The starting design is a 124-residue nanobody directed at a DUF3601 domain-containing protein from Bacteroidota. All structures and effects described here come from computational prediction, not measurement.

Target sequence: MGDINNLKNGKRYQVIRSFVDYDYITHHIGETWIFNKTAFLPYEDGLTLHVIENGHDQIYRFQWREEEQAGIIRDFEDYVAELTNELP

Starting nanobody: EVQLVESGGGLVQPGGSLRLSCAASGRTSSTVVMGWYRQAPGKGRELVAGILVVDGLTGYADSVKGRFTISRDNAKNTLYLQMNSLRPEDTAVYYCAFFLRVPGSSSKILYAYWGQGTLVTVSS

Predicted starting complex, target first:
């Protein structure tokens, strides 16, 4: 499956389909960042996405539940695409 | 293989409007996403608005939602940004970008083409 764990450390990704994270932040088509890692928080079924955005570490929160972000997590490759070249 | 040329920037009073254009030439048929980005002095480049080619869905940064409108013409070779109710914090160099699918790959791998940028200054 194309879930969030298939992303590669150090590669840049672009959002190609909008989604809303657990903090109600909308990630719009065109957003880019460098993927670092994910971390699973088993007590609360939480998943954090760690990226470098505009030179700064950013953490976006997801909840691995069907009424929350489980669908986005599971099919994450429908929401982001790898960029092969550097930003200017 | 793709060239992007922005135009329409300039000096405008707060509350004013500008329309940016991005003329594309070259092989654009594999474009997946088009977008406008901006960079203020000393800051990183940030998304302003994006459009997904396959279905025309748009997204806007929260700071511009309701004031800016991204659009494209029927030929799909020109991208526009209508900027209304401009504020001093909108001052930046604005760039257009086309993100094309890499040949032989799925839509999961893209290559970005960028324009030269056009300066927008909103005087305080």
């Amino acid at each position: 499956m194309g879930d969030i764990n298939n992303l590669k450390n150090g590669k840049r990704y672009q959002v190609i389909r909008s989604f809303v994270d657990y903090d109600y932040i909308t990630h719009h088509i065109g957003e880019t960042w460098i993927f670092n890692k994910t971390a699973f928080l088993p007590y609360e079924d939480g998943l954090t996405l760690h990226v470098i955005e505009n030179g700064h570490d950013q953490i976006y929160r997801f909840q691995w539940r069907e009424e929350e972000q489980a669908g986005i997590i599971r099919d994450f490759e429908d929401y982001v695409a790898e960029l092969t070249n550097e930003l200017p | 293989e793709v060239q992007l040329v922005e135009s329409g920037g300039g000096l405008v009073q707060p509350g004013g409007s500008l329309r940016l254009s991005c003329a594309a030439s070259g092989r654009t048929s594999s474009t997946v996403v088009m977008g406008w980005y901006r960079q203020a002095p000393g800051k990183g480049r940030e998304l302003v608005a994006g459009i997904l080619v396959v279905d025309g869905l748009t997204g806007y940064a929260d700071s511009v939602k309701g004031r800016f409108t991204i659009s494209r013409d029927n030929a799909k070779n020109t991208l526009y940004l209508q900027m209304n109710s401009l504020r001093p914090e909108d001052t930046a160099v604005y760039y257009c970008a086309f993100f094309l699918r890499v040949p032989g790959s799925s839509s999961k791998i893209l290559y970005a083409y960028w324009g030269q940028g056009t300066l927008v200054t909103v005087s305080s």

Residues are numbered sequentially along each chain, without an antibody numbering scheme. The nanobody's CDR3 pairs its backbone with target E82 and T84, while CDR1 and CDR2 meet target I29. The framework also participates: Y37 hydrogen-bonds to target Q14 and G30, L47 lies against target G30 and E31, and R45 and W114 rest on target P88.

## Mutant 1: G59→L

G59, in CDR2, grazes target H28. With G59→L, predicted recognition of the target is far poorer than in the starting design. No reliable pose emerges, suggesting that leucine is too bulky here or that the backbone needs glycine's flexibility.

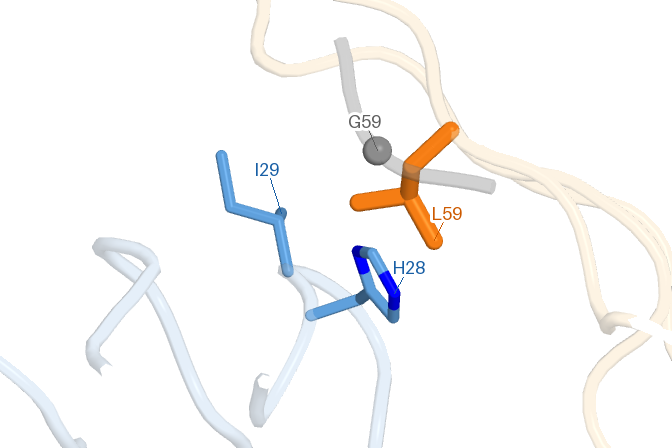
G59→L near target H28 and I29, with the old side chain gray, the new one orange and target residues blue. The close-ups each come from a single predicted structure, whose polar contacts are dashed; the text follows the consensus of the predictions, so the two can differ.

## Mutant 2: K108→R

K108, in CDR3, forms a salt bridge with target E77 and backbone hydrogen bonding with target E82. The predicted effect of K108→R is essentially neutral. Arginine retains only the backbone pairing, so the salt bridge may contribute little.

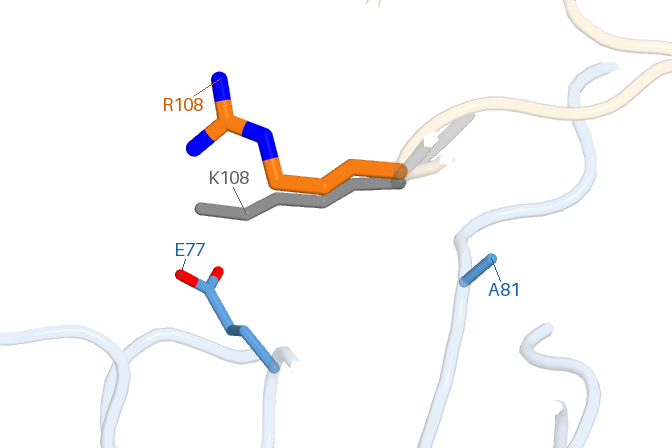
K108→R with target E77 and A81.

## Mutant 3: S107→L

S107, in CDR3, brushes target A81. The S107→L mutant is expected to bind about as well as the working design, still the starting sequence. Leucine finds no consistent contact, so its hydrophobic surface apparently goes unused.

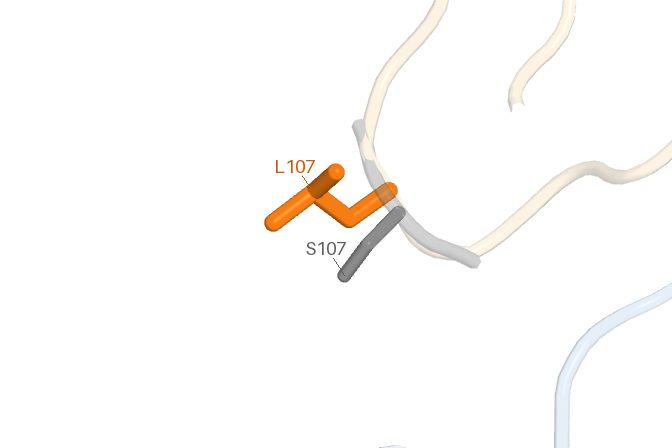
S107→L, with no target residue close enough to draw.

## Mutant 4: F99→K and Y111→F

In CDR3, F99 packs against target Q14 and L83, and Y111 against target N85. Under F99→K and Y111→F, the modelled interface becomes much weaker. The complex has no dependable pose. A charge beside target L83 is a plausible cause, although the replacements are not separated.

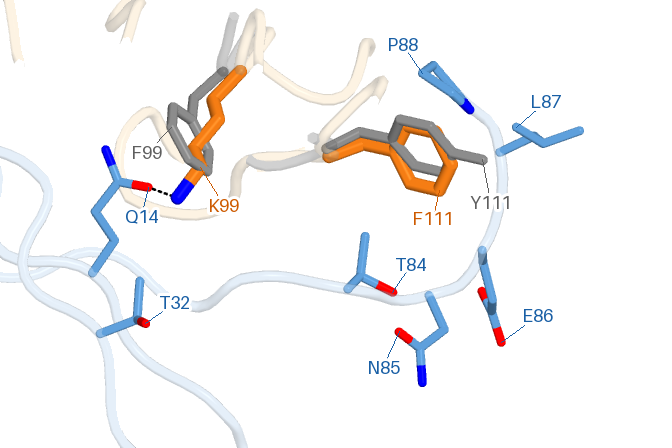
F99→K and Y111→F with target Q14, T32 and T84 through P88.

## Mutant 5: L52→K and Y111→T

L52, in CDR2, rests on target I29, and Y111 on target N85. The mutant combining L52→K and Y111→T is a stronger predicted binder and becomes the working design. Lysine lies along target I16 and I29 and hydrogen-bonds to the I16 backbone, while threonine hydrogen-bonds to target T84. Either new bond could underlie the gain.

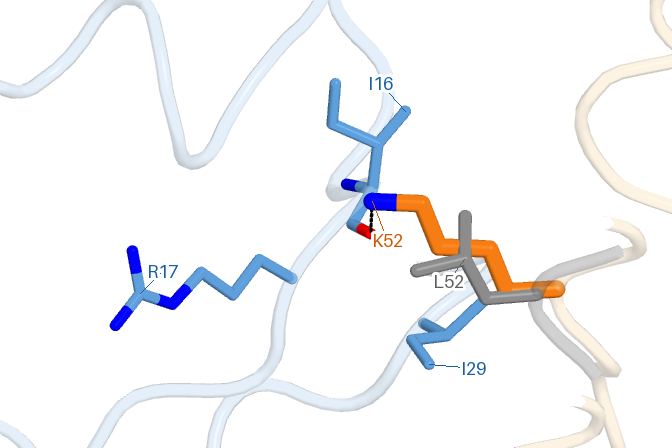
L52→K with target I16, R17 and I29.

## Mutant 6: G50→Y

G50, in CDR2, makes marginal contact with target I29. Against the working design, G50→Y is computed to bind far more weakly. No credible pose is found, probably because an aromatic ring cannot fit where the target approaches this glycine.

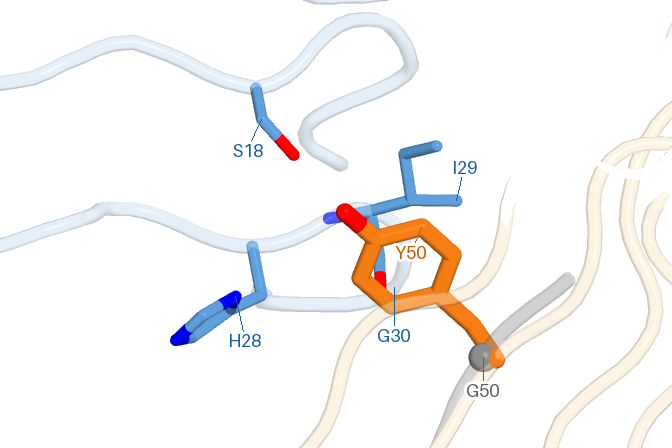
G50→Y overlaid on the working design's pose, with target S18, H28, I29 and G30.

## Mutant 7: F99→H

F99 sits against target Q14 and L83. With F99→H alone, predicted recognition is much poorer than in the working design. The docking becomes uncertain, suggesting that a smaller, polar ring cannot replace phenylalanine's hydrophobic packing.

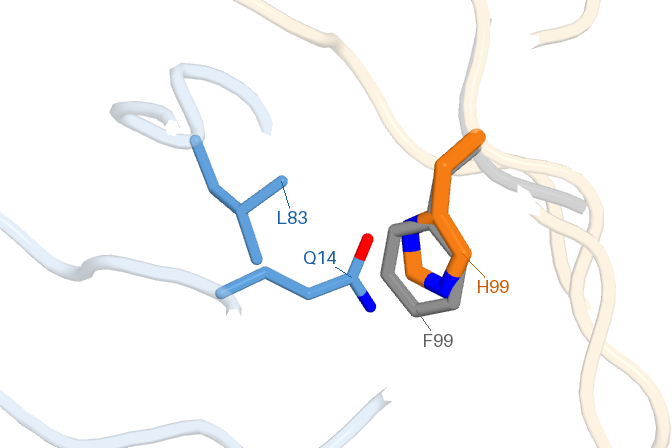
F99→H with target Q14 and L83.

## Mutant 8: L57→I and F99→Q

L57, in CDR2, skims target I29, while F99 covers target Q14 and L83. Together, L57→I and F99→Q are predicted to worsen binding. Isoleucine packs against target I29, but glutamine keeps only the target Q14 contact. Losing L83 is the likelier cause, consistent with the other polar replacements of F99.

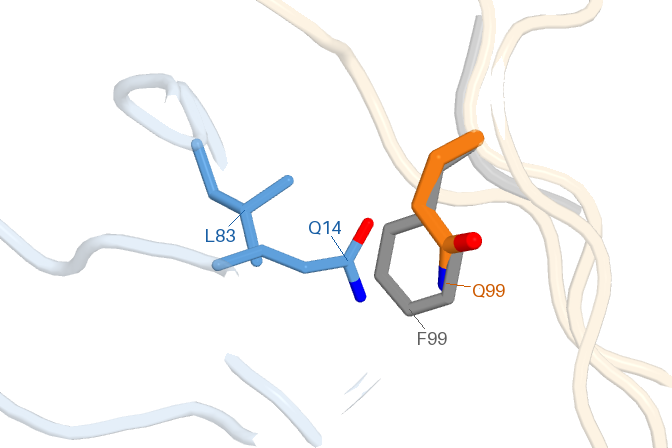
F99→Q with target Q14 and L83.

## Mutant 9: K52→M

K52 packs along target I16 and I29 and hydrogen-bonds to the I16 backbone. The K52→M mutant is expected to bind less well than the working design. Methionine only grazes both isoleucines. It has similar length but no amino group, suggesting that the hydrogen bond holds lysine in place.

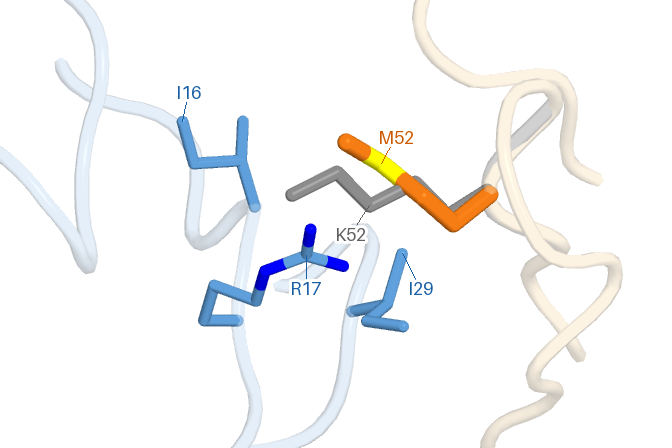
K52→M with target I16, R17 and I29.

## Mutant 10: V33→A and G59→H

V33, in CDR1, contacts target Q14, I16 and I29, and G59 lies near target H28. Under V33→A and G59→H, the predicted interface weakens sharply. No clear pose remains. Alanine may leave a cavity, but enlarging G59 could suffice, as it does with leucine.

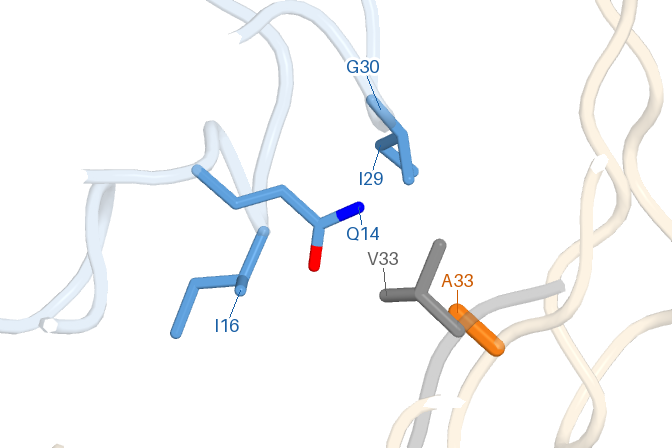
V33→A with target Q14, I16, I29 and G30.

## Mutant 11: K52→L and L57→E

K52 bonds to the target I16 backbone, and L57 lightly touches target I29. The mutant with K52→L and L57→E differs little from the working design in predicted binding. Leucine makes only glancing contacts, whereas glutamate forms a salt bridge with target R17, hydrogen-bonds to target S18 and packs against target I29. These gains may offset the loss of lysine. Neither replacement is kept.

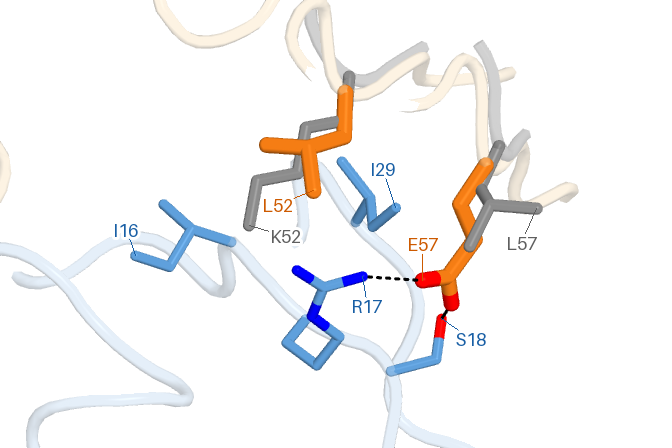
K52→L and L57→E with target I16, R17, S18 and I29.

## Mutant 12: L57→K and G59→Y

L57 and G59 lie at the edges of target I29 and H28, respectively. Relative to the working design, L57→K with G59→Y gives far weaker computed binding. The nanobody cannot be placed reliably. Tyrosine may crowd position 59, and lysine could be repelled by target R17.

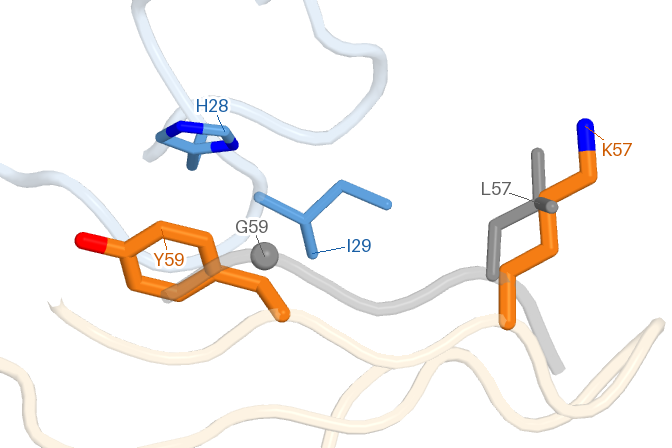
G59→Y and L57→K with target H28 and I29.

## Mutant 13: V33→S and L110→P

V33 meets target Q14, I16 and I29. L110, in CDR3, packs against target A81 and L83 and pairs its backbone with target E82 and T84. With V33→S and L110→P, predicted recognition is far poorer. No convincing pose results. Proline lacks the amide hydrogen used in backbone pairing, and serine reduces hydrophobic surface, so either could be responsible.

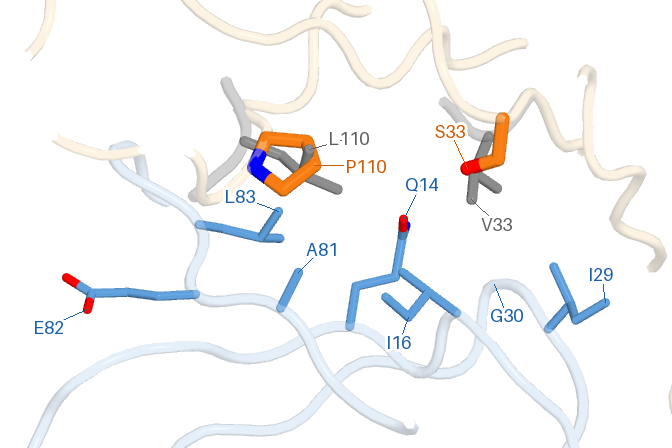
L110→P and V33→S overlaid on the working design's pose, with target Q14, I16, I29, G30 and A81 through L83.

## Mutant 14: L110→D

L110 lies against target A81 and L83. The predicted effect of L110→D alone is strongly unfavorable, leaving no trustworthy pose. Aspartate probably pays heavily for burying its charge against these nonpolar residues, and it also favors extended backbone less than leucine does.

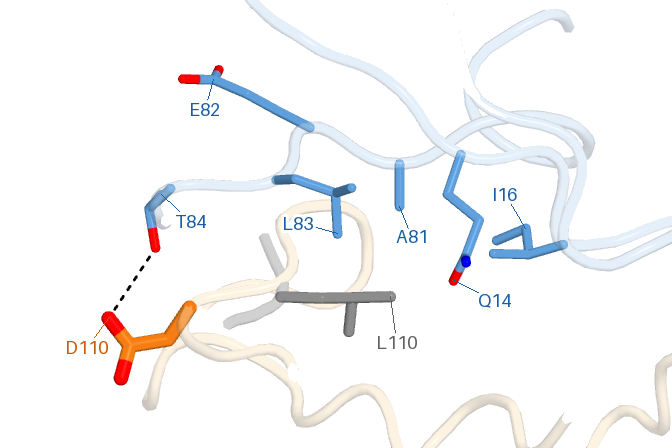
L110→D with target Q14, I16 and A81 through T84.

## Mutant 15: G59→N and A112→P

G59 borders target H28, and the backbone of A112, in CDR3, hydrogen-bonds to target N85. The mutant with G59→N and A112→P is expected to bind much worse. Asparagine contacts target H28 and I29, bonding to the I29 backbone, while proline touches target N85 without the hydrogen bond. The framework also loses L47's packing against target E31 and Y60's backbone bond to target H28. The new contacts may thus displace established ones, though neither replacement is isolated.

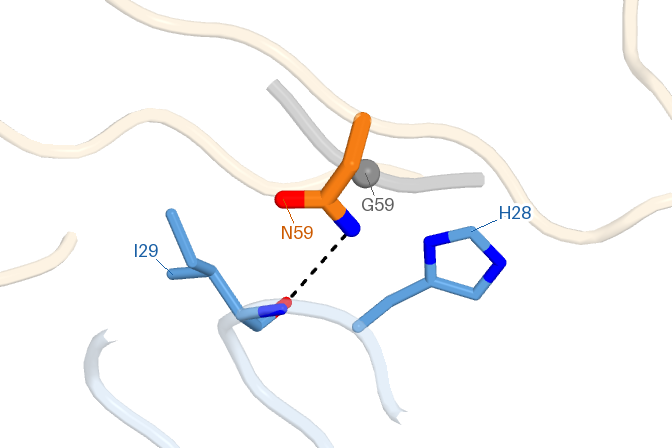
G59→N with target H28 and I29.

## Mutant 16: A112→G

A112 engages target N85 through its backbone. Under A112→G, the modelled interface becomes stronger, and this mutant becomes the working design. Glycine keeps the same hydrogen bond, so the contacts do not explain the gain. Greater backbone freedom is one possibility.

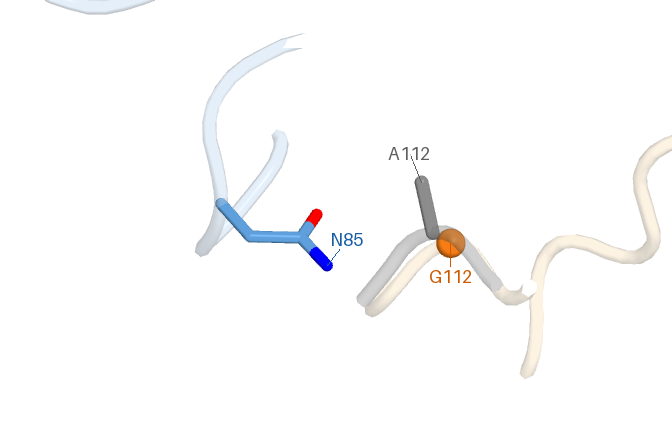
A112→G with target N85.

## Mutant 17: L57→M and L110→E

L57 grazes target I29, while L110 packs against target A81 and L83. The mutant with L57→M and L110→E is a much weaker predicted binder than the working design and has no well-defined pose. The result with aspartate points to the charge at 110, although methionine may contribute.

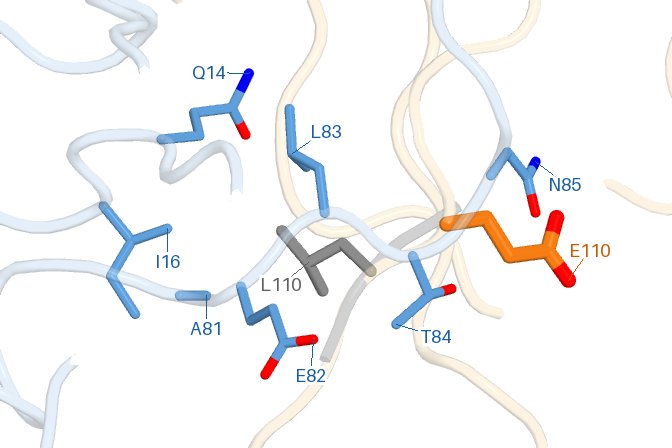
L110→E with target Q14, I16 and A81 through N85.

## Mutant 18: S29→F and K108→R

The nanobody's S29, in CDR1, has no persistent target contact, while K108 engages target E77 and the E82 backbone. Compared with the working design, S29→F with K108→R is about equivalent in predicted binding, and neither is kept. Phenylalanine remains unengaged. Arginine preserves the backbone pairing, hydrogen-bonds to the target E77 backbone and forms a salt bridge with target D78. The particular charge pairing again seems to matter little.

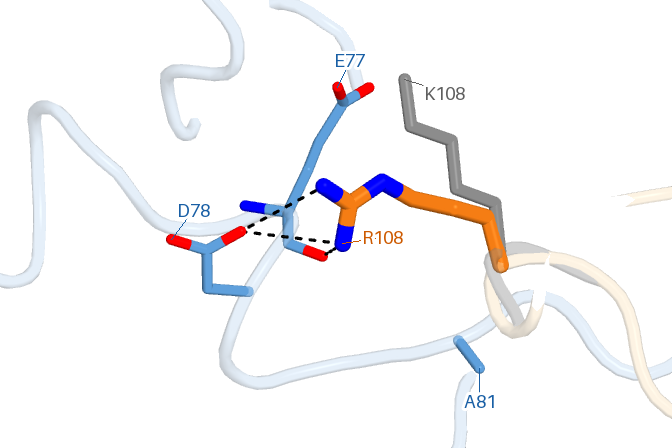
K108→R with target E77, D78 and A81.

## Final design and target preferences

The best design overall is mutant 16, carrying L52→K, Y111→T and A112→G. It is predicted to bind far better than the starting design, and its modelled interface is moderately confident.

Final nanobody: EVQLVESGGGLVQPGGSLRLSCAASGRTSSTVVMGWYRQAPGKGRELVAGIKVVDGLTGYADSVKGRFTISRDNAKNTLYLQMNSLRPEDTAVYYCAFFLRVPGSSSKILTGYWGQGTLVTVSS

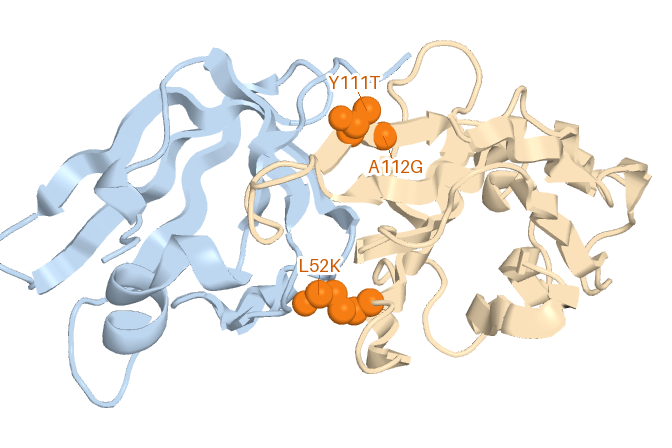
The final complex, with the target pale blue, the nanobody pale orange and side chains that differ from the start as orange spheres.

The predictions favor hydrophobic side chains around target L83, supplied by nanobody F99 and L110, together with CDR3 backbone bonds to target E82, T84 and N85. Glycine is preferred at nanobody position 112. Threonine at 111 adds a hydrogen bond, although its benefit is not isolated.

Around target I16 and I29, they favor lysine at nanobody position 52 for packing and a backbone hydrogen bond, with glutamate at 57 a possible substitute through its pairing with target R17. V33 is best retained, though it is only replaced alongside other residues. The framework contacts of Y37, R45, L47, Y60 and W114 persist in the final design but are not tested directly.

Added hydrophobic bulk at nanobody positions 29 and 107, or arginine at 108, offers no predicted gain. The predictions disfavor enlarging G50 or G59, polar residues at 99, acidic residues at 110 and, less certainly, proline at 110 or 112.